# Fitting an antibody to a bacterial anti-sigma factor antagonist

This site on a bacterial anti-sigma factor antagonist poses a problem of mixed chemistry. Its largely helical surface sets leucine, isoleucine and phenylalanine among serines and charged side chains. A binder must cover the nonpolar groups while leaving the polar ones either water or a partner.

Target sequence: MSVKANVRNDEETIEIEVSGRFDFNVHREFREAYENIDQKIEHPKYIINLGGTDYMDSSALGMLLLLREYAGGNGANIAITKCREEIKEILNISNFHLLFNVESVTH

Starting antibody Fv: VH: EVQLVQSGAEVKKPGSSVKVSCKASGGTFRDYGISWVRQAPGQGLEWMGVILPDYDRTNYAQKFQGRVTITADESTSTAYMELSSLRSEDTAVYYCARDDLVHFQLDSWGQGTLVTVSS VL: NFMLTQPHSVSESPGKTVTISCTRSSGPLRYSSVQWYQQRPGSAPTTVIYEHTKRFSGVPDRFSGSIDSSSNSASLTISGLKTEDEADYYCQSAELVQMILVFGGGTKLTVL

Co-folded model of the target and the binder:
């Protein structure tokens, strides 16, 4: 599985992990990860963990935007975590830091 | 194969409104949006707005904000575009097109609806 | 917001190759998918290229798309030109954060 979703121990956060390539080949898996997760949280925080992601393209940016619309648009609370520098640069250049809390791998 | 069939041509007076329909068959609205694009005679393509029916969300080009309303009826798989306060410059062919929402690609187009605004 | 600039017209003889450019005015072009549409007179547009370089179903391999990050541009290349290729060609991309679609001004291709 290149996409994996879990409810965090705080019962307020849904974490979605993407491993390998974050491109259109995983779009259905990614969408199902947030639409079909068994959870009761009314206003979840989302963490998109890209620590295992080594490639990201324009389709992945579109998939993140669809998640944001699902999660409430302007009211969505989404962090993108553990980005390698190459991934963080793509997100910053595309101005996704304006819509998402973008952080990178510290080590 | 998705097919988009639009309502027929209309002739309107300045100041009135027009509502164009776009019925989708052979697919679902769930994973797609419906965009509206117009083309004045001899001119290029101009995006007007999109509806994302699964999320009940719309977004409009700034030029049309306040004059355009895009809606959808999922039970009939039909999208609608209404343009109000018509002027002669609104004379154009109006297209609906299926938006894949990930690439923002318009992968299937309706046949177009000519709207003529004349006094 | 940004604009996509295309040449107004291009012409070339049958059997030759033509390239139509599409330059984005601000922000990087490569991180927002570029599509190319063909529109013959009296018809709705049809997709030729999507996702920068991918041919839409049924499109001959003599149509190709490319991008050049240094010039912030996309190109549609048509080799082995045929008279049926005479049409208007539009590039299209999106402003991702605003979810706004942007078309180029269009290029009229004349074959001979």

The structures and binding effects here are model predictions, so experiments might show something different. Binder residues carry H: for the heavy chain or L: for the light chain, target residues have no prefix, and numbering is sequential along each chain. Each mutant is built on the running best, initially the starting antibody.

## 1. H:L101I and L:P28F

H:L101 rests against target L66, and L:P28 against I93. Where does this mutant stand relative to the running best?

Far behind in predicted binding, so the starting design stays. The mutant cannot be placed reliably on the target, which leaves no contacts to explain the loss.

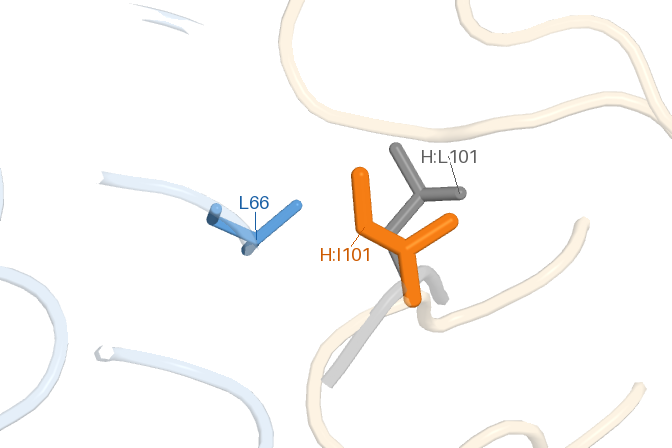
Close-up of H:L101I, with the old side chain gray, the new one orange and target L66 blue. These views use one predicted model apiece and draw its polar contacts as dashes; a bond that most other predictions lack is treated as absent in the text.

## 2. H:D54E and H:H103L

H:D54 forms a salt bridge with R31 near the like-charged E35, and H:H103 touches F24. True or false: this mutant would outperform the running best?

True, it is predicted to bind better, and both mutations carry forward. H:E54 keeps the same charged neighbors, while H:L103 touches S59 as well as F24. Elsewhere, L:S33 gains a backbone hydrogen bond to S58, though some contacts lapse, including H:Y55's bond to R31. Leucine may suit the nonpolar F24 ring, but neither mutation is tested alone.

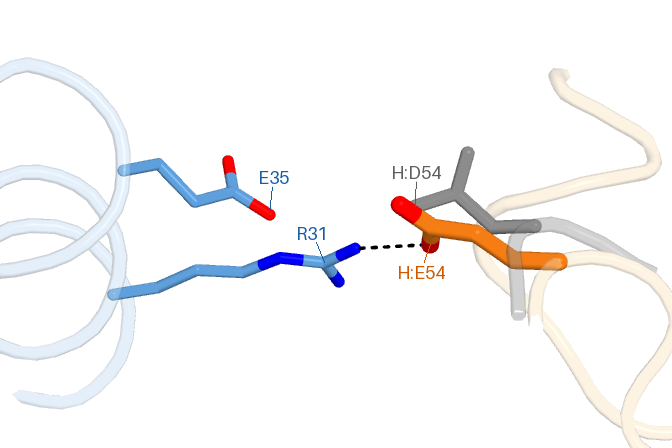
Close-up of H:D54E with target R31 and E35.

## 3. H:T28S and H:Y55F

H:T28 has no lasting target contact, while H:Y55 lies against E69 and Y70. In which direction do these mutations shift predicted affinity?

Neither; it is about unchanged, and the running best stays. H:S28 remains off the target and H:F55 keeps the same partners, suggesting that the tyrosine hydroxyl adds little here.

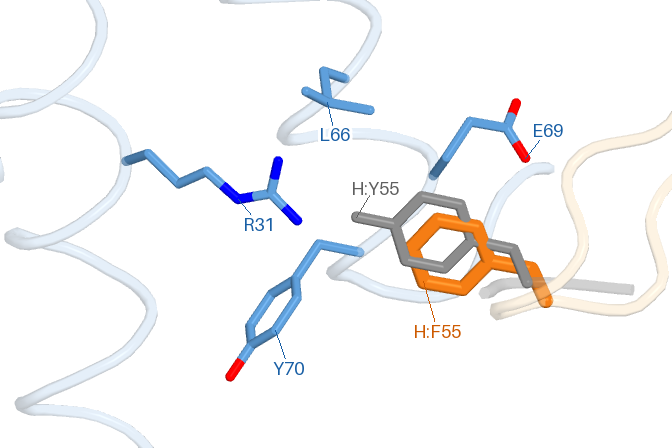
Close-up of H:Y55F with target R31, L66, E69 and Y70.

## 4. L:Y31F and L:S32N

L:Y31 covers I90 and I93, and L:S32 grazes S58. Suppose both mutations go in: would that be an upgrade?

No, a predicted downgrade, and the pair is dropped. The new residues keep the old partners, but neighboring L:S33 loses its backbone hydrogen bond to S58. A small shift in the loop could be responsible.

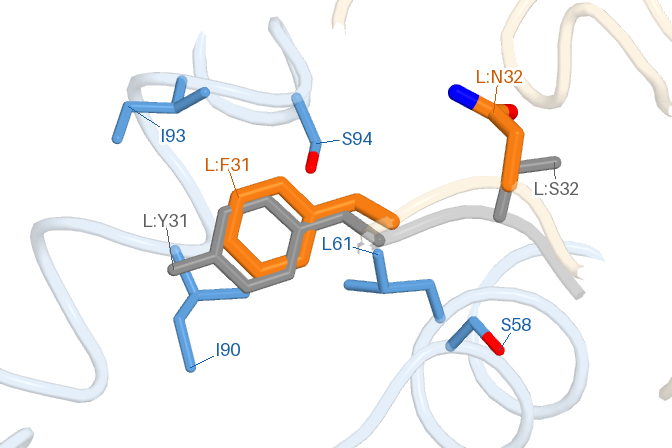
Close-up of L:Y31F and L:S32N with target S58, I90 and I93.

## 5. L:Y31F and L:L96V

L:Y31 meets I90 and I93, while L:L96 nestles against L61 and F96. Where does this mutant stand against the running best?

Behind in predicted binding, so it is set aside. Both replacements retain their partners, yet H:F104 loses L65. The shorter valine may fill this hydrophobic patch less well, although its effect is not isolated.

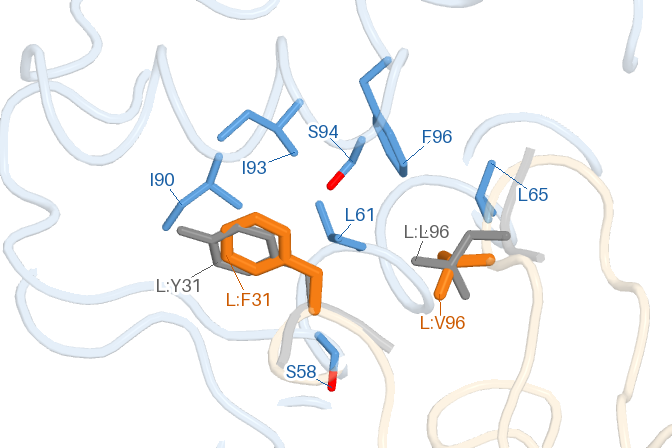
Close-up of L:Y31F and L:L96V with target L61, L65, I90, I93 and F96.

## 6. L:S33H and L:E51Y

L:S33 hydrogen-bonds to S58, and L:E51 sits near the similarly negative D57. True or false: this mutant would beat the running best?

False, it is predicted to underperform and is not kept. L:H33 bonds to S58 and S59, while L:Y51 touches F24 and bonds to D57 and S59. These richer contacts do not explain the loss. Possibly the cost of fitting larger rings and displacing water outweighs the new bonds.

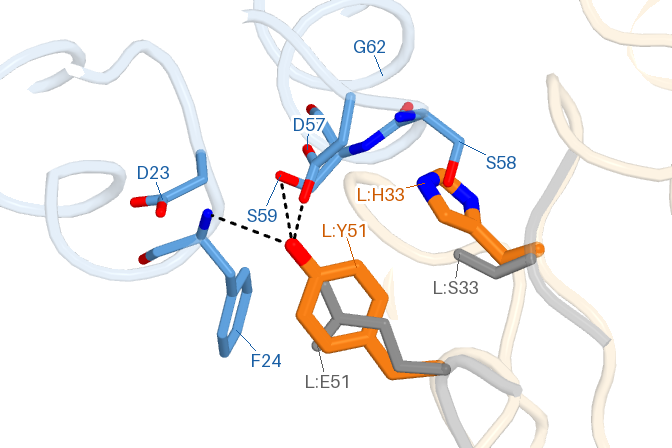
Close-up of L:S33H and L:E51Y with target F24, D57, S58 and S59.

## 7. L:E51V and L:L96W

L:E51 lies near D57, and L:L96 contacts L61 and F96. Which way does predicted affinity move?

Sharply downward, so the running best holds. L:V51 makes no lasting contact, L:W96 spreads onto S58 and L65 as well, and L:S33 loses a hydrogen bond to S58. The bulky indole may crowd that serine pairing, though valine could share the blame.

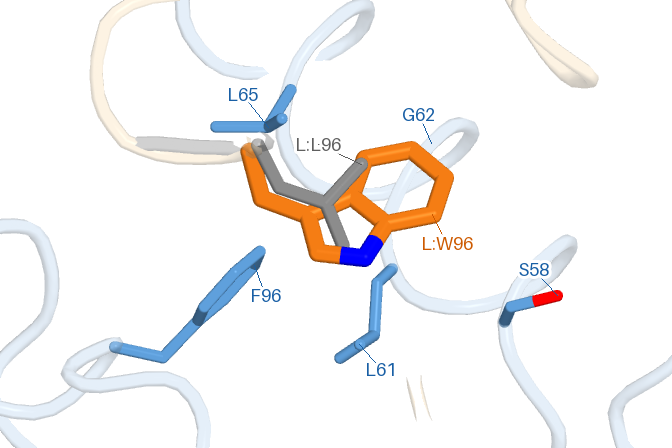
Close-up of L:L96W with target S58, L61, G62, L65 and F96.

## 8. H:F29S and H:Y55F

H:F29 has no persistent target partner, and H:Y55 leans on E69 and Y70. Would swapping in this pair be an upgrade?

Yes, a predicted upgrade, and it becomes the running best. H:F55 adds L66 to its partners, while H:E54 loses both its bridge to R31 and its unfavorable closeness to E35. Since H:Y55F gives a tie in mutant 3, H:F29S may be what differs, perhaps by letting the loops settle differently.

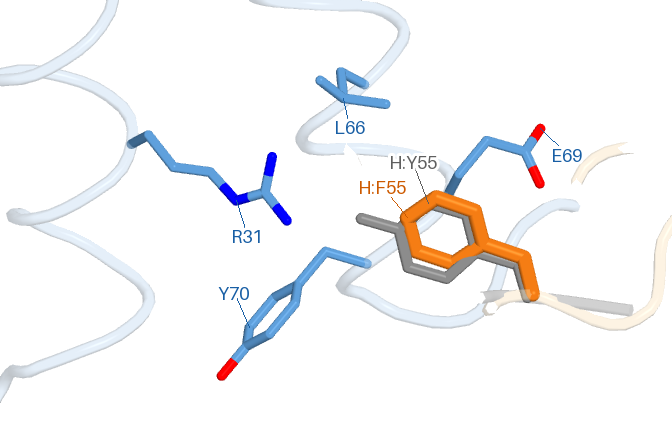
Close-up of H:Y55F with target R31, L66, E69 and Y70.

## 9. H:L101Y and H:V102K

H:L101 touches L66, and H:V102 tucks among F24, S59 and M63. Where does this mutant stand relative to the running best?

Far behind in predicted binding, and it is discarded. H:Y101 moves to F24 and H27, H:K102 finds no stable partner, and H:L103 and H:F104 lose F24 and L65, respectively. Lysine's charge is costly to bury and may dislodge the loop, with the larger tyrosine possibly contributing.

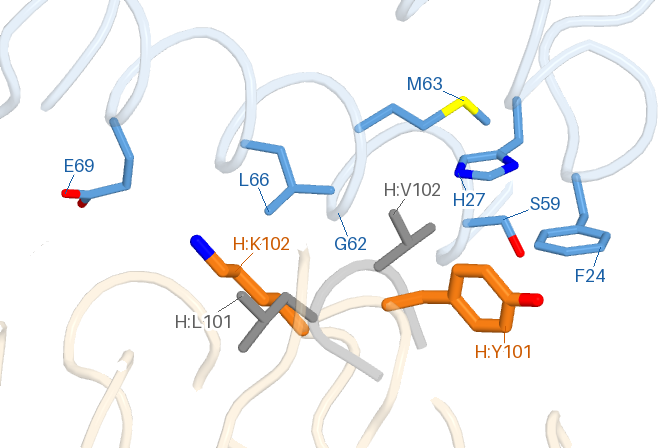
Close-up of H:L101Y and H:V102K with target F24, H27, S59, M63 and L66.

## 10. H:F55Y and L:E51I

H:F55 contacts L66, E69 and Y70, while L:E51 neighbors D57. True or false: this mutant would outperform the running best?

False, the two are predicted to tie, so nothing changes. H:Y55 keeps the same partners, and L:I51 reaches F24. Removing the like charge brings no evident benefit in this pair, so the repulsion from D57 may be mild.

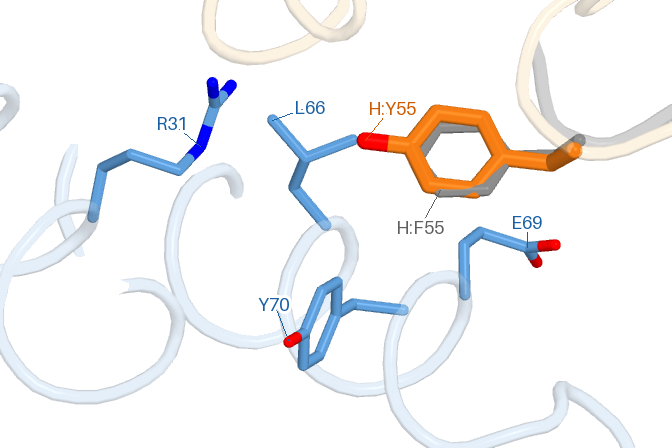
Close-up of H:F55Y with target R31, L66, E69 and Y70.

## 11. H:D99E and H:Q105V

Neither H:D99 nor H:Q105 stays in contact with the target. In which direction do these mutations shift predicted affinity?

Upward, and both join the running best. The new side chains also remain off the target, but H:V102 gains G62 and L:M99 regains E69, while L:V97 loses F96. The mutations flank the binding tip of the third heavy-chain loop and may adjust its shape. Their separate contributions are unknown.

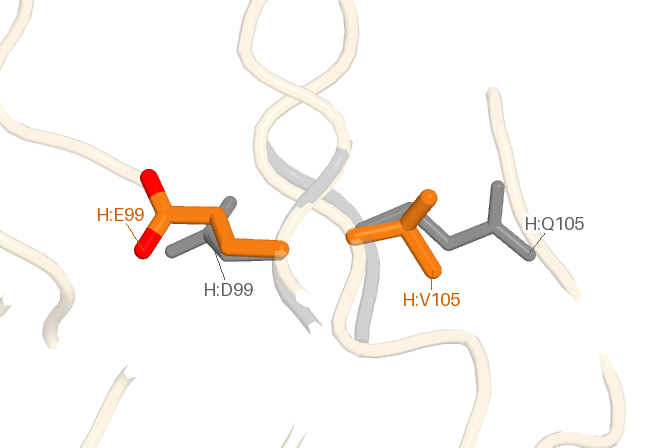
Close-up of H:D99E and H:Q105V, with no target residue near enough to draw.

## 12. H:F55Y and H:L103F

H:F55 lies across L66, E69 and Y70, and H:L103 meets F24 and S59. Suppose both are swapped: is that an upgrade?

No, more of a wash in predicted binding, and neither is kept. The contacts are unchanged, which suggests that the surface at F24 accepts an aromatic ring about as readily as leucine.

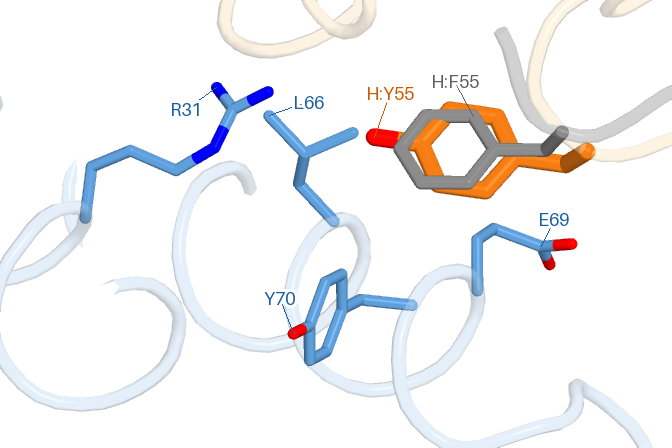
Close-up of H:F55Y with target R31, L66, E69 and Y70.

## 13. H:R30K and L:Y31R

H:R30 bridges to E35 and makes a backbone hydrogen bond to the like-charged R31. L:Y31 covers I90 and I93. Where does this mutant stand against the running best?

Behind in predicted binding, so it is dropped. H:K30 keeps the salt bridge but loses the backbone bond. L:R31 leaves I90, lies along I93 and S94, and bonds to the I93 backbone. H:F55 also loses L66, and L:S33 its bond to S58. A charge beside the isoleucines may be unfavorable, but either mutation could be responsible.

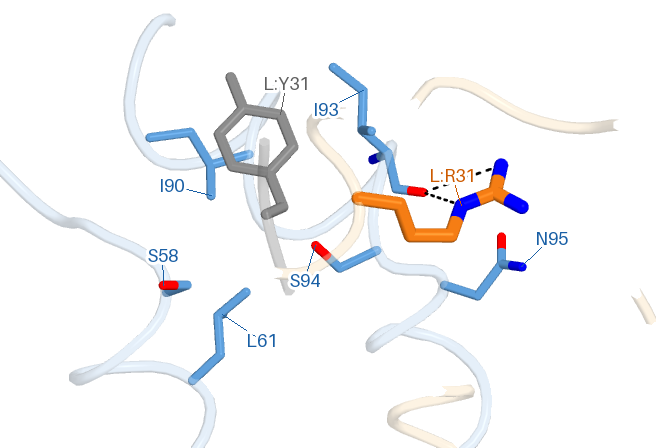
Close-up of L:Y31R with target S58, I90, I93 and S94.

## 14. L:Y31P and L:E51Q

L:Y31 rests on I90 and I93, and L:E51 is close to D57. True or false: this mutant would beat the running best?

False, a tie is predicted, and the running best stays. L:P31 touches I93 and S94, while L:Q51 only brushes D57, S58 and S59. L:S33 loses its hydrogen bond to S58, so neither that bond nor the aromatic ring appears indispensable in this combination.

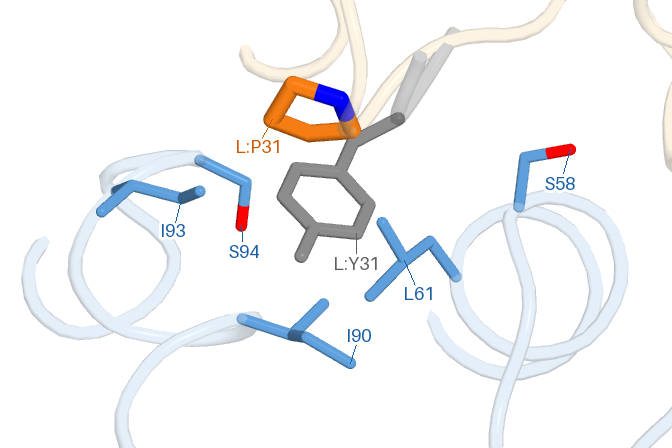
Close-up of L:Y31P with target S58, I90, I93 and S94.

## 15. L:Y31F and L:S32A

L:Y31 contacts I90 and I93, and L:S32 skims S58. Which way does predicted affinity move?

Neither way appreciably, so the pair is not adopted. L:F31 holds I90 but loses I93, and L:A32 still skims S58. This tie hints that L:S32N and L:L96V account for the losses in mutants 4 and 5, although the heavy chain has since changed.

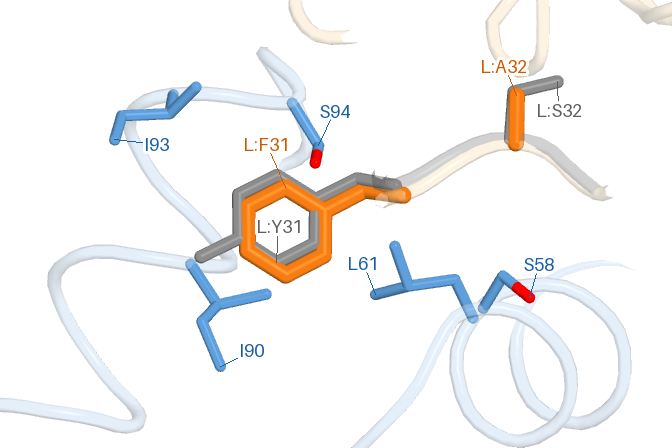
Close-up of L:Y31F and L:S32A with target S58, I90 and I93.

## 16. H:R30E and H:R57Y

H:R30 pairs with E35 and bonds to R31. H:R57 forms a salt bridge with E69 and bonds to the G72 backbone. Would these swaps be an upgrade?

No, a predicted downgrade, and both are left out. H:E30 bridges to R28 and R31 but faces the negative E35, while H:Y57 scarcely reaches E69. The new salt bridges may not repay the loss of partners for the target's glutamates.

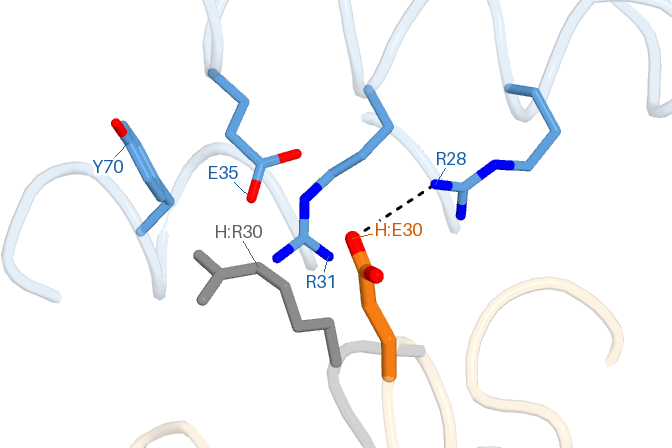
Close-up of H:R30E with target R28, R31, E35 and Y70.

## 17. H:R30H and H:F55L

H:R30 engages R31 and E35, while H:F55 covers L66, E69 and Y70. Where does this mutant stand relative to the running best?

About level in predicted binding, so the running best remains. H:H30 touches R31 and hydrogen-bonds to E35. H:L55 keeps E69 and Y70 but loses L66, and L:M99 gains L65. A hydrogen bond to E35 may be an adequate substitute for the salt bridge.

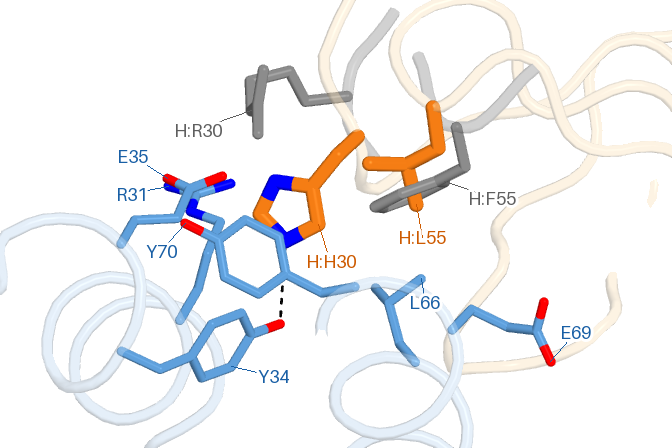
Close-up of H:R30H and H:F55L with target R31, E35, L66, E69 and Y70.

## 18. H:L101N and L:S32A

H:L101 sits against L66, and L:S32 lightly touches S58. True or false: this mutant would outperform the running best?

False, predicted binding is about equal, and the pair is not kept. H:N101 still meets L66, and L:A32 still grazes S58. Asparagine branches at the same carbon as leucine, unlike isoleucine, and is much smaller than tyrosine. Shape may therefore matter more than hydrophobicity here.

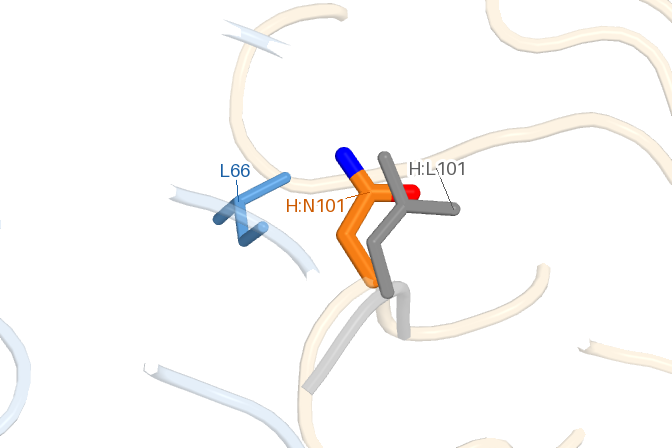
Close-up of H:L101N with target L66.

## What the target wants from a binder

The overall best is mutant 11, predicted to bind far better than the start. It carries H:F29S, H:D54E, H:Y55F, H:D99E, H:H103L and H:Q105V, with the light chain unchanged.

Final sequence: VH: EVQLVQSGAEVKKPGSSVKVSCKASGGTSRDYGISWVRQAPGQGLEWMGVILPEFDRTNYAQKFQGRVTITADESTSTAYMELSSLRSEDTAVYYCAREDLVLFVLDSWGQGTLVTVSS VL: NFMLTQPHSVSESPGKTVTISCTRSSGPLRYSSVQWYQQRPGSAPTTVIYEHTKRFSGVPDRFSGSIDSSSNSASLTISGLKTEDEADYYCQSAELVQMILVFGGGTKLTVL

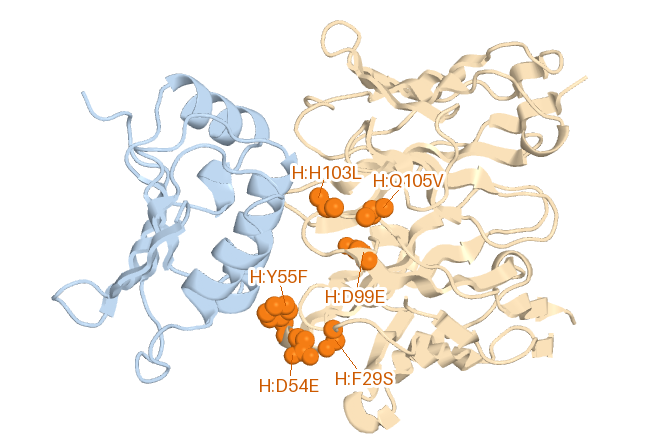
The whole final complex, with the target pale blue, the binder pale orange and side chains that differ from the start as orange spheres.

The predictions favor a largely nonpolar center, with H:L101, H:V102, H:L103 and H:F104 covering F24, M63, L65 and L66. Leucine-like shape seems to suit H:101, a compact hydrophobe H:102, and leucine or phenylalanine H:103. Alongside, H:55 accepts phenylalanine, tyrosine or leucine against E69 and Y70.

On the light chain, they favor leucine at L:96 against L61 and F96, small residues at L:32 and L:33 beside S58, and an uncharged residue at L:31 near I90 and I93. At the charged rim, they favor arginine at H:57 for E69 and a hydrogen-bond donor such as arginine or histidine at H:30 for E35. Residues off the interface also deserve attention, since H:S29, H:E99 and H:V105 all arrive with predicted gains.

The predictions argue against lysine at H:102, arginine at L:31, either valine or tryptophan at L:96, and large rings at L:33 and L:51 together. They also disfavor H:L101I combined with L:P28F, and the joint removal of the positive charges facing E35 and E69. Because every mutant changes a pair of residues, each single-position preference remains an inference.